The target is the bacterial protein PZ12b.

Target sequence: MKLNLKKSFQKDFDKLLLNGFDDSVLKEVILTLRKKEPLPPPFKDHALKGVWKPYRECHIKPDVLLVYRVKDNVLTLVRLGSHSELF

Starting nanobody, numbered sequentially rather than by an antibody scheme: ELQLVESGGGLVQAGGSLTVSCAASGFTFSDYNLGWSRQAPGKERELVAMIDSDGDTRYADTVEGRFTISRDNAKNTLYLQMNSLKPEDTAMYYCVAGSEESGPIRLDDFKYWGQGTQVTVSG

Co-folded model of the target and the binder:
């Protein structure tokens, strides 16, 4: 599956890295998603609703959410951060 | 300077159709997430449709299947085709734009708003 990083994700990711974010779990989640495999239950992966519907979210850490989309064999990373920052 | 100007609103019978449009000047549409927000009397603003910089469209559950968002980047024009209109669709409709860096997750990410066009659906 091809990987697409939106500018919003890149900005979120860079901000977290400056604050000491360990990206090891994020890398594992991205790899799992690119293989088209389900995320294990602790990640609480689920679809967003309403106007946000094509997006899904999962919990990289309790306070760090990944918002993503899969379409036409492309994994798109949209946002990365806390619930209050994103929603 | 960036400007968004809506047009095409009006009075429509329930079950009818209407297209509203938004003309932009002072920027390039292809660099923005675009959408339509609406506000009914006494209600909060809500995002009803959006189209992102990748061309993906999204709709609120209340309008899905009835409304279609589209854009013409060459003309810097955004459209909302509204079919099967209901009285509850009566609202001021706003064209909205947000930078790609803000992401399209919430209404507050849309920093640019037009002045709106009124759509009134009579039963």
């Amino acid at each position: 599956m091809k990987l697409n990083l939106k500018k919003s994700f890149q900005k979120d990711f860079d901000k977290l890295l400056l604050n000491g974010f360990d990206d090891s779990v994020l890398k594992e989640v991205i790899l799992t998603l690119r293989k088209k495999e389900p995320l294990p239950p602790p990640f609480k992966d689920h679809a967003l609703k309403g106007v946000w519907k094509p997006y899904r979210e999962c919990h990289i850490k309790p306070d760090v959410l990944l918002v993503y989309r899969v379409k036409d064999n492309v994994l798109t990373l949209v946002r990365l951060g806390s619930h209050s920052e994103l929603f | 300077e960036l400007q968004l100007v809506e047009s095409g609103g009006g009075l429509v019978q329930a079950g009818g159709s209407l297209t509203v449009s938004c003309a932009a000047s002072g920027f390039t549409f292809s660099d923005y997430n675009l959408g339509w927000s609406r506000q009914a009397p006494g209600k909060e603003r809500e995002l009803v449709a959006m189209i992102d910089s990748d061309g993906d469209t999204r709709y609120a559950d209340t309008v899905e299947g009835r409304f279609t968002i589209s854009r013409d980047n060459a003309k810097n024009t955004l459209y909302l085709q509204m079919n099967s209109l209901k009285p509850e669709d009566t609202a001021m409709y706003y064209c909205v734009a947000g930078s790609e860096e803000s992401g399209p997750i919430r209404l507050d990410d849309f920093k640019y708003w037009g002045q709106g066009t009124q759509v009134t659906v009579s039963g």

Every structure and binding outcome here is a model's in silico prediction, and none is measured.

The first mutant is P104->L, in the binder's CDR3, where the proline rests against target Y55 and V78. Next to the parent sequence, the P104->L mutant is predicted to bind worse. The model cannot place it reliably, so its contacts are unknown. Proline restricts the backbone, and leucine may leave the loop less well shaped for this surface.

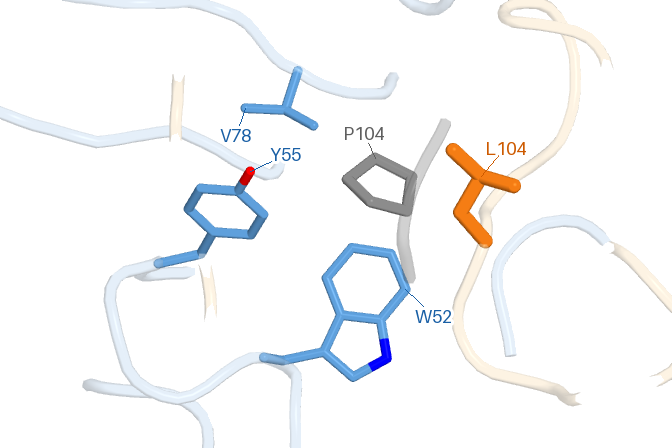
P104->L beside target W52, Y55 and V78, with the old side chain in gray, the new one in orange and target residues in blue. The close-ups each come from a single predicted structure, whose polar contacts are dashed; only those that persist from model to model count as bonds in the text.

P104->V puts a smaller, branched side chain at the same spot against target Y55 and V78. The prediction is a regression from the parent sequence, again with an uncertain placement. Two hydrophobic replacements fall short, which suggests that the ring's shape matters beyond its nonpolar character. P104 stays.

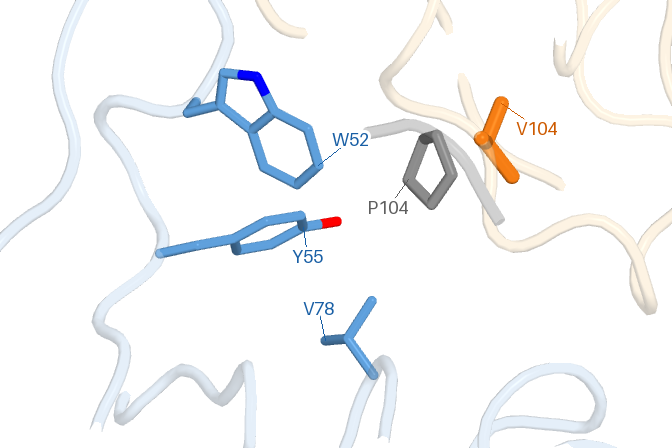
P104->V with target W52, Y55 and V78.

R58->E reverses a charge in CDR2, where the arginine lies against target P54 and Y55 and hydrogen-bonds to the latter. Predicted binding goes down, and no dependable complex emerges. The shorter, acidic glutamate probably covers these two rings less well.

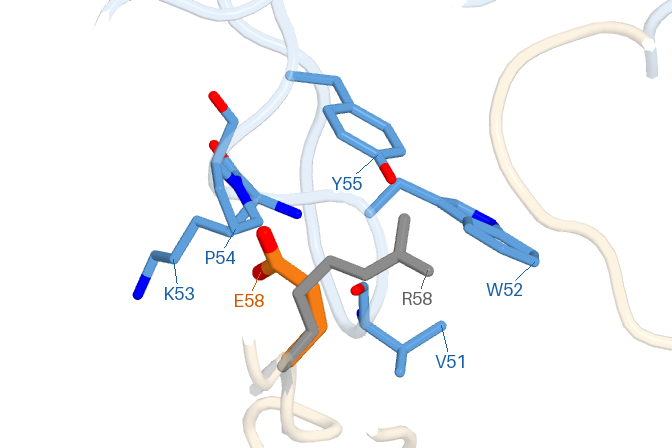
R58->E laid onto the parent's pose, near target P54 and Y55.

Y59->M + E100->R changes a CDR2 tyrosine that grazes target G50 and V51, and a CDR3 glutamate salt-bridged to target K7. In this binder, the pair reduces predicted binding. The binding mode is unresolved. An arginine facing a lysine could be repelled, but the effects of the two substitutions cannot be separated.

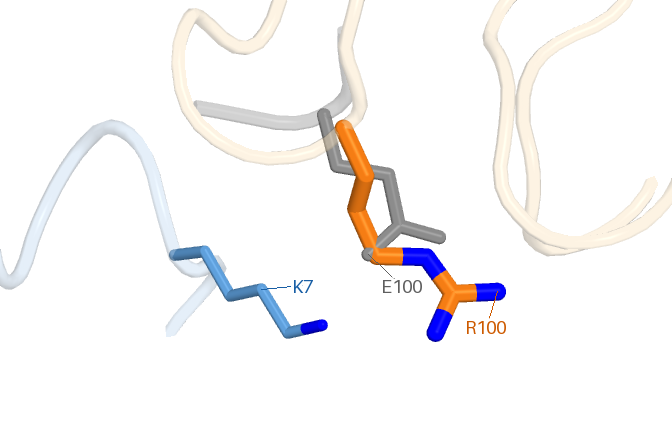
E100->R laid onto the parent's pose, beside target K7.

R58->Y puts an aromatic ring in place of the arginine that contacts target P54 and Y55. Compared with the parent sequence, this mutant is predicted to bind far better. Y58 lies against target V51, P54, Y55 and R69, and hydrogen-bonds to R69. The ring likely suits this largely nonpolar patch, while its hydroxyl offers the target arginine a partner in place of another positive charge.

Elsewhere, binder S53 gains a hydrogen bond to target K6, and the backbones of binder Y59 and P104 bond to target K53 and W52, respectively. Binder E100 loses its salt bridge to target K7, and binder P104 its packing against target Y55. This mutant becomes the parent sequence.

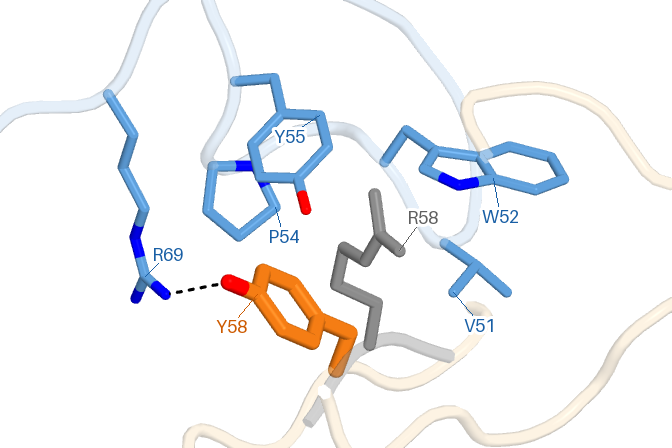
R58->Y among target V51, W52, P54, Y55 and R69.

E101->H replaces a CDR3 glutamate in light contact with target K7, S8 and K11. The computed result is a large regression from the parent sequence, with no trustworthy pose. Even a loosely held acid may supply useful attraction near two lysines, which a mostly neutral histidine would give up.

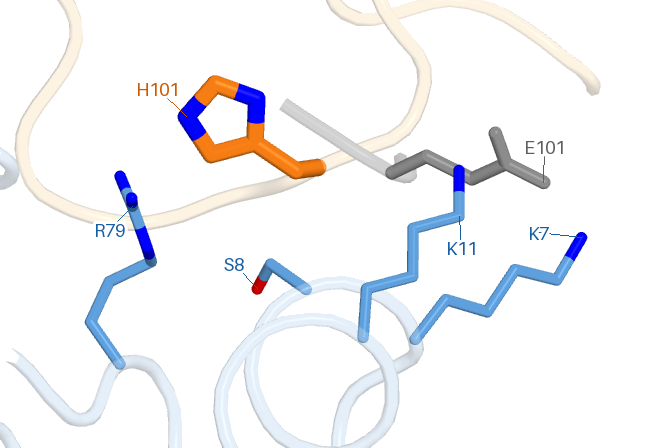
E101->H with target K7, S8, K11 and R79.

Y58->R + G103->S exchanges the tyrosine on target V51, P54, Y55 and R69, along with a CDR3 glycine that brushes target S8 and R79. Modelled binding goes down sharply, and the binder's position is uncertain. Undoing the tyrosine substitution could be explanation enough, so the serine's share is unknown.

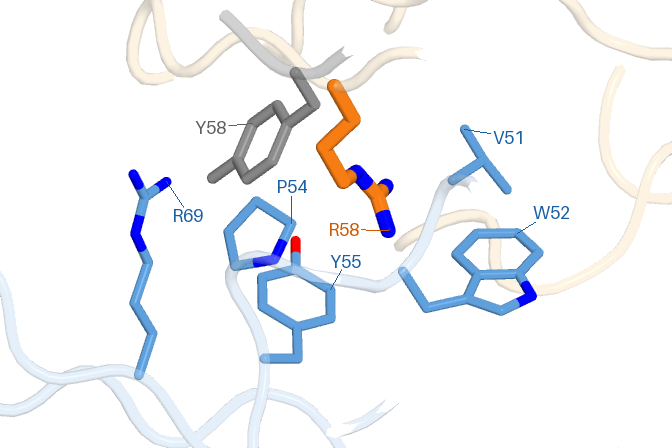
Y58->R with target V51, W52, P54, Y55 and R69.

E100->R + S102->R adds two arginines to CDR3. In the parent, E100 leans on target K7 and the S102 backbone hydrogen-bonds to target R79. Together the substitutions greatly reduce predicted binding. There is no reliable structure to inspect, but added positive charge plausibly sits badly beside these basic residues.

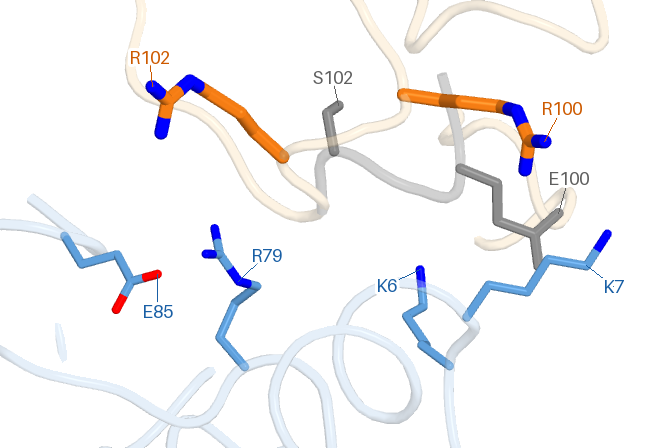
E100->R + S102->R near target K6, K7, R79 and E85.

S102->W places a bulky ring at the position whose backbone bonds to target R79. Next to the parent sequence, the mutant is expected to bind far worse. W102 only skims target S8 and R79, and the backbone bond is gone. Binder I105 also loses its packing against target V67 and R79, and binder S53 its bond to target K6. The large side chain seems to unseat the loop.

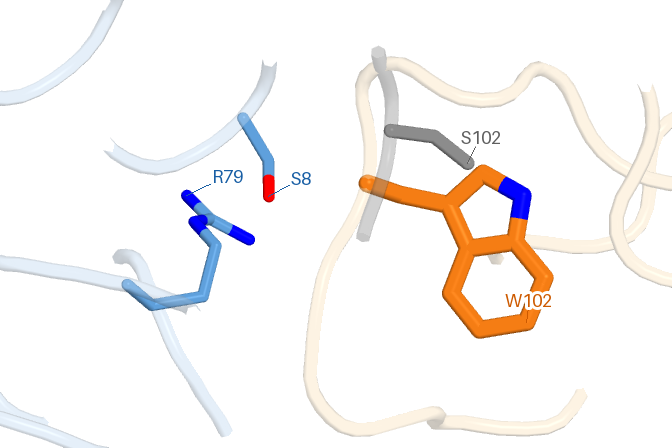
S102->W beside target S8 and R79.

D56->T + F110->L alters a CDR2 aspartate salt-bridged to target R69 and K71, and a CDR3 phenylalanine that just reaches target W52. The model reports a steep regression from the parent sequence and settles on no clear pose. Losing the salt bridges is the likelier cause, though the leucine may contribute.

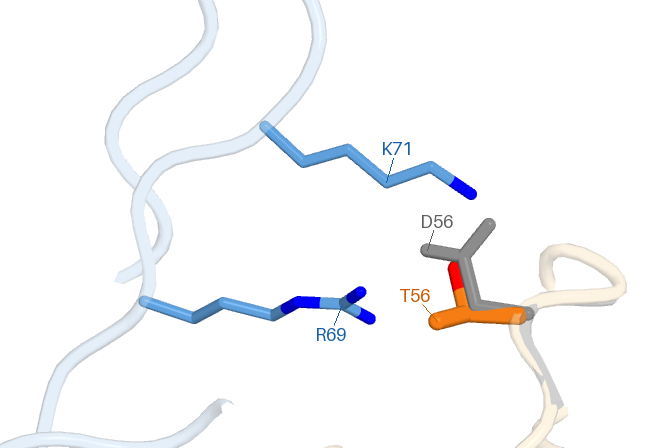
D56->T laid onto the parent's pose, with target R69 and K71.

D54->K + R106->K changes a CDR2 aspartate paired with target K6, and a CDR3 arginine that rests on target F87 and hydrogen-bonds to its backbone. Predicted binding goes up. K54 has no lasting target contact, while K106 stays against target F87 and bonds to the backbone of target L86 instead.

Binder S53 loses its bond to target K6, but binder E100 and E101 gain salt bridges to target K6 and K7, respectively, and binder F110 settles against target W52. A better-seated CDR3 may outweigh the lost CDR2 contacts, although this mutant alone cannot credit either substitution. Both are carried into the parent sequence.

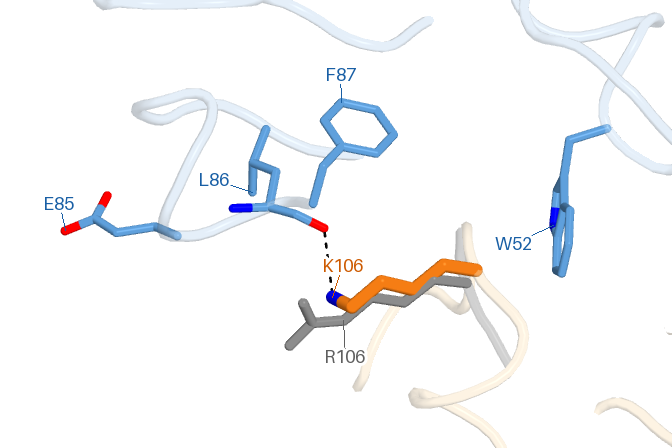
R106->K with target W52, E85, L86 and F87.

Y58->M + E100->W replaces the tyrosine that covers target V51, P54 and Y55 and bonds to R69, plus the glutamate now paired with target K6. In this binder, the combination strongly reduces computed binding, leaving the pose in doubt. Methionine lacks the ring and hydroxyl, and tryptophan lacks the charge, so either could be responsible.

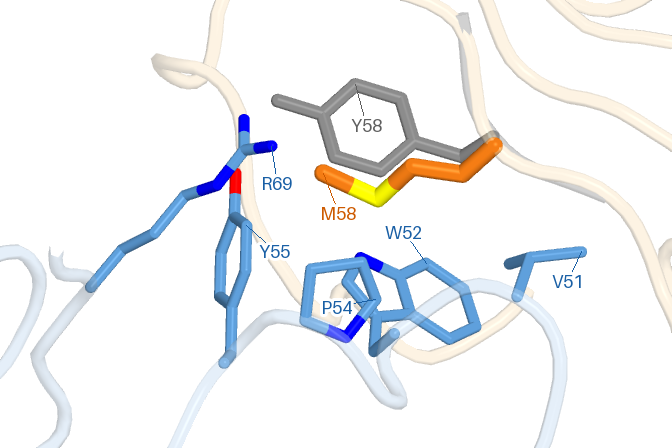
Y58->M laid onto the parent's pose, among target V51, P54, Y55 and R69.

K106->V shortens the side chain that lies on target F87 and bonds to the target L86 backbone. Against the parent sequence, this mutant is predicted to bind far worse. Its contacts cannot be read with confidence. Valine has no side-chain hydrogen-bond donor and probably lacks the reach this site needs.

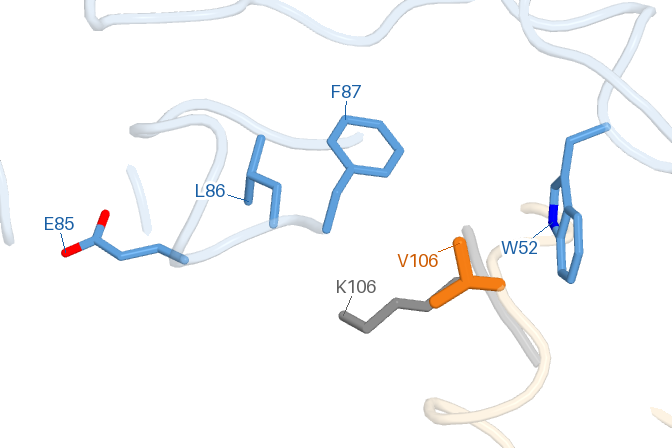
K106->V laid onto the parent's pose, near target L86 and F87.

Y58->R + G103->S is now made in the parent carrying K54 and K106. Here Y58 contacts target V51, P54, Y55 and R69, and G103 lightly meets target K6, S8, V78 and R79. The prediction is a large regression from the parent sequence.

R58 keeps its packing with target V51 and P54 but brings its positive charge close to target R69, a likely penalty. S103 contacts target K6 and hydrogen-bonds to target S8, yet the backbone bonds from binder Y59 to target K53 and from binder S102 to target R79 disappear. A new hydrogen bond need not mean a better interface.

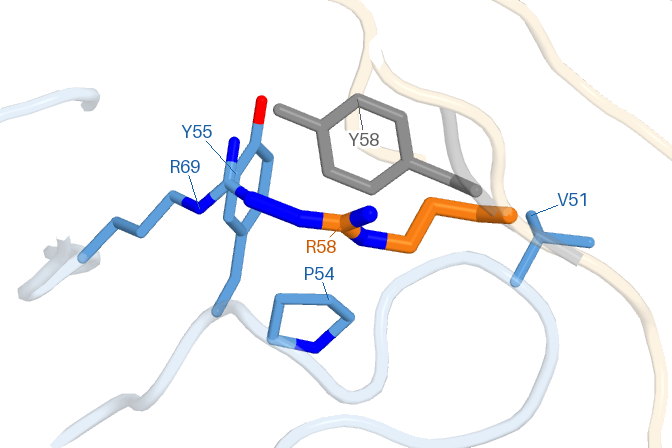
Y58->R beside target V51, P54, Y55 and R69.

K106->R restores arginine where lysine touches target F87 and bonds to the target L86 backbone. Expected binding goes down. R106 still lies against target F87, and its hydrogen bond returns to that residue's backbone. Because binder K54 is unchanged, this isolates a preference for lysine at 106, though such similar contacts do not clearly explain it. K106 stays.

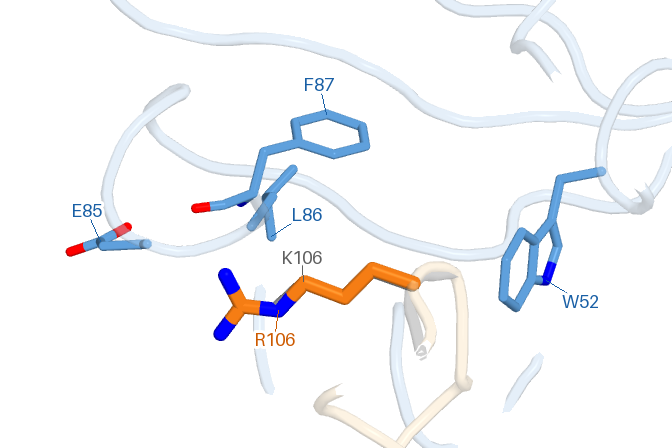
K106->R with target W52, E85, L86 and F87.

Y59->H + L107->I changes the CDR2 residue whose backbone bonds to target K53, and a CDR3 leucine at the edge of target W52. The pair cuts predicted binding sharply. H59 loses the bond and only grazes target V51, I107 makes no consistent contact, and binder E101 loses its salt bridge to target K7. One or both original side chains may help position the loops.

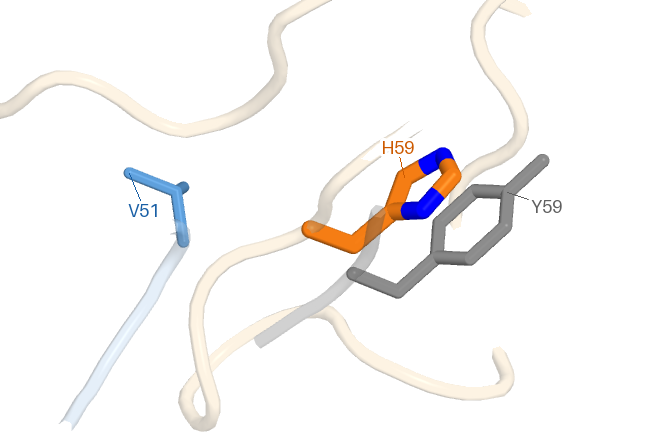
Y59->H beside target V51.

I105->T puts a smaller, polar residue at a CDR3 position nestled among target Y55, V67, R79, L86 and F87. Next to the parent sequence, the mutant binds far worse in the model. T105 keeps target Y55 and F87 and bonds to the target L86 backbone, but binder K106 loses its own bond there. Binder D56 also stops packing against target K71, and binder E101 loses its bridge to target K7. The site appears to need nonpolar bulk that a hydrogen bond cannot replace.

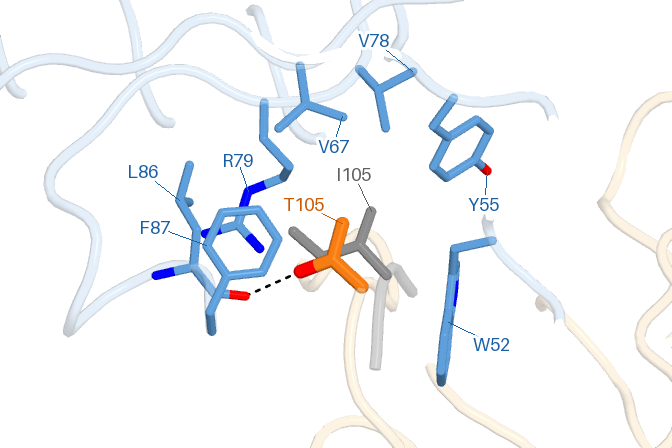
I105->T among target Y55, V67, R79, L86 and F87.

D56->S neutralizes the aspartate that pairs with target R69 and K71. The computed outcome is a large regression from the parent sequence, with no dependable placement. As a single substitution, it points to the aspartate itself, most likely because a hydroxyl cannot stand in for a carboxylate between two positive charges.

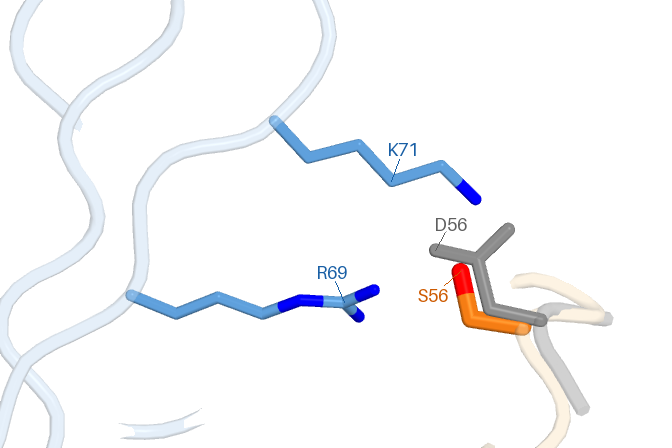
D56->S laid onto the parent's pose, with target R69 and K71.

D56->G + Y58->D removes the acid facing target R69 and K71, and puts one where tyrosine covers target V51, P54, Y55 and R69. Predicted binding drops steeply, and the complex is poorly defined. An acid two positions along apparently cannot make up for removing both the original carboxylate and the ring.

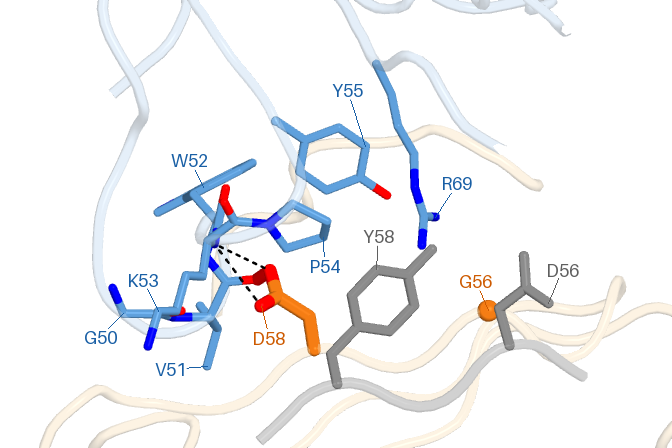
D56->G + Y58->D near target V51, P54, Y55 and R69.

The best design overall carries D54->K + R58->Y + R106->K. It is predicted to bind far better than the starting nanobody, and its interface is modelled with confidence.

Final sequence: ELQLVESGGGLVQAGGSLTVSCAASGFTFSDYNLGWSRQAPGKERELVAMIDSKGDTYYADTVEGRFTISRDNAKNTLYLQMNSLKPEDTAMYYCVAGSEESGPIKLDDFKYWGQGTQVTVSG

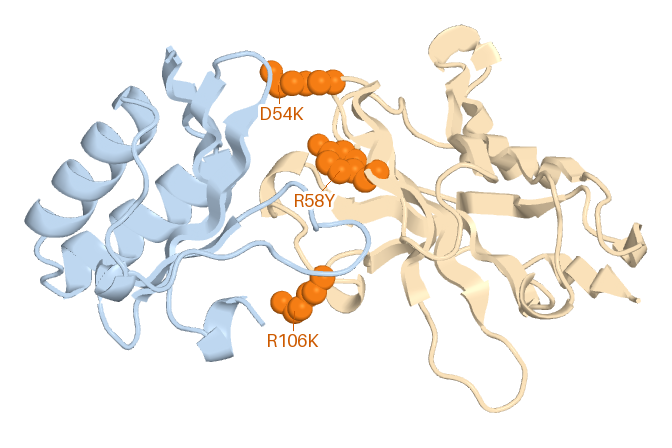
The whole final complex, with the target in pale blue, the binder in pale orange and the side chains that differ from the start as orange spheres.

Against PZ12b, the predictions favor nonpolar packing surrounded by acids that meet the target's basic residues. In the binder's CDR2, they favor tyrosine at 58, covering target V51, P54 and Y55 and bonding to R69, and aspartate at 56, pairing with target R69 and K71. In CDR3, they favor a small residue at 102, proline at 104, hydrophobic isoleucine at 105, and lysine at 106 to reach target L86 and F87.

Binder E100 and E101 supply negative charge for target K6, K7 and K11, whereas the acid at binder position 54 appears dispensable alongside K106. Binder D61 and E64 pair with target K53, and binder L47, M50 and F110 lie against target W52, though none of these five is tested on its own.

The predictions argue against a charged residue at binder position 58, loss of the acid at 56 or 101, bulk at 102, a small polar side chain at 105 and a short one at 106. Substitutions at 59, 100, 103, 107 and 110 appear only in pairs, all predicted to bind worse, so the case for keeping each of those residues is less direct.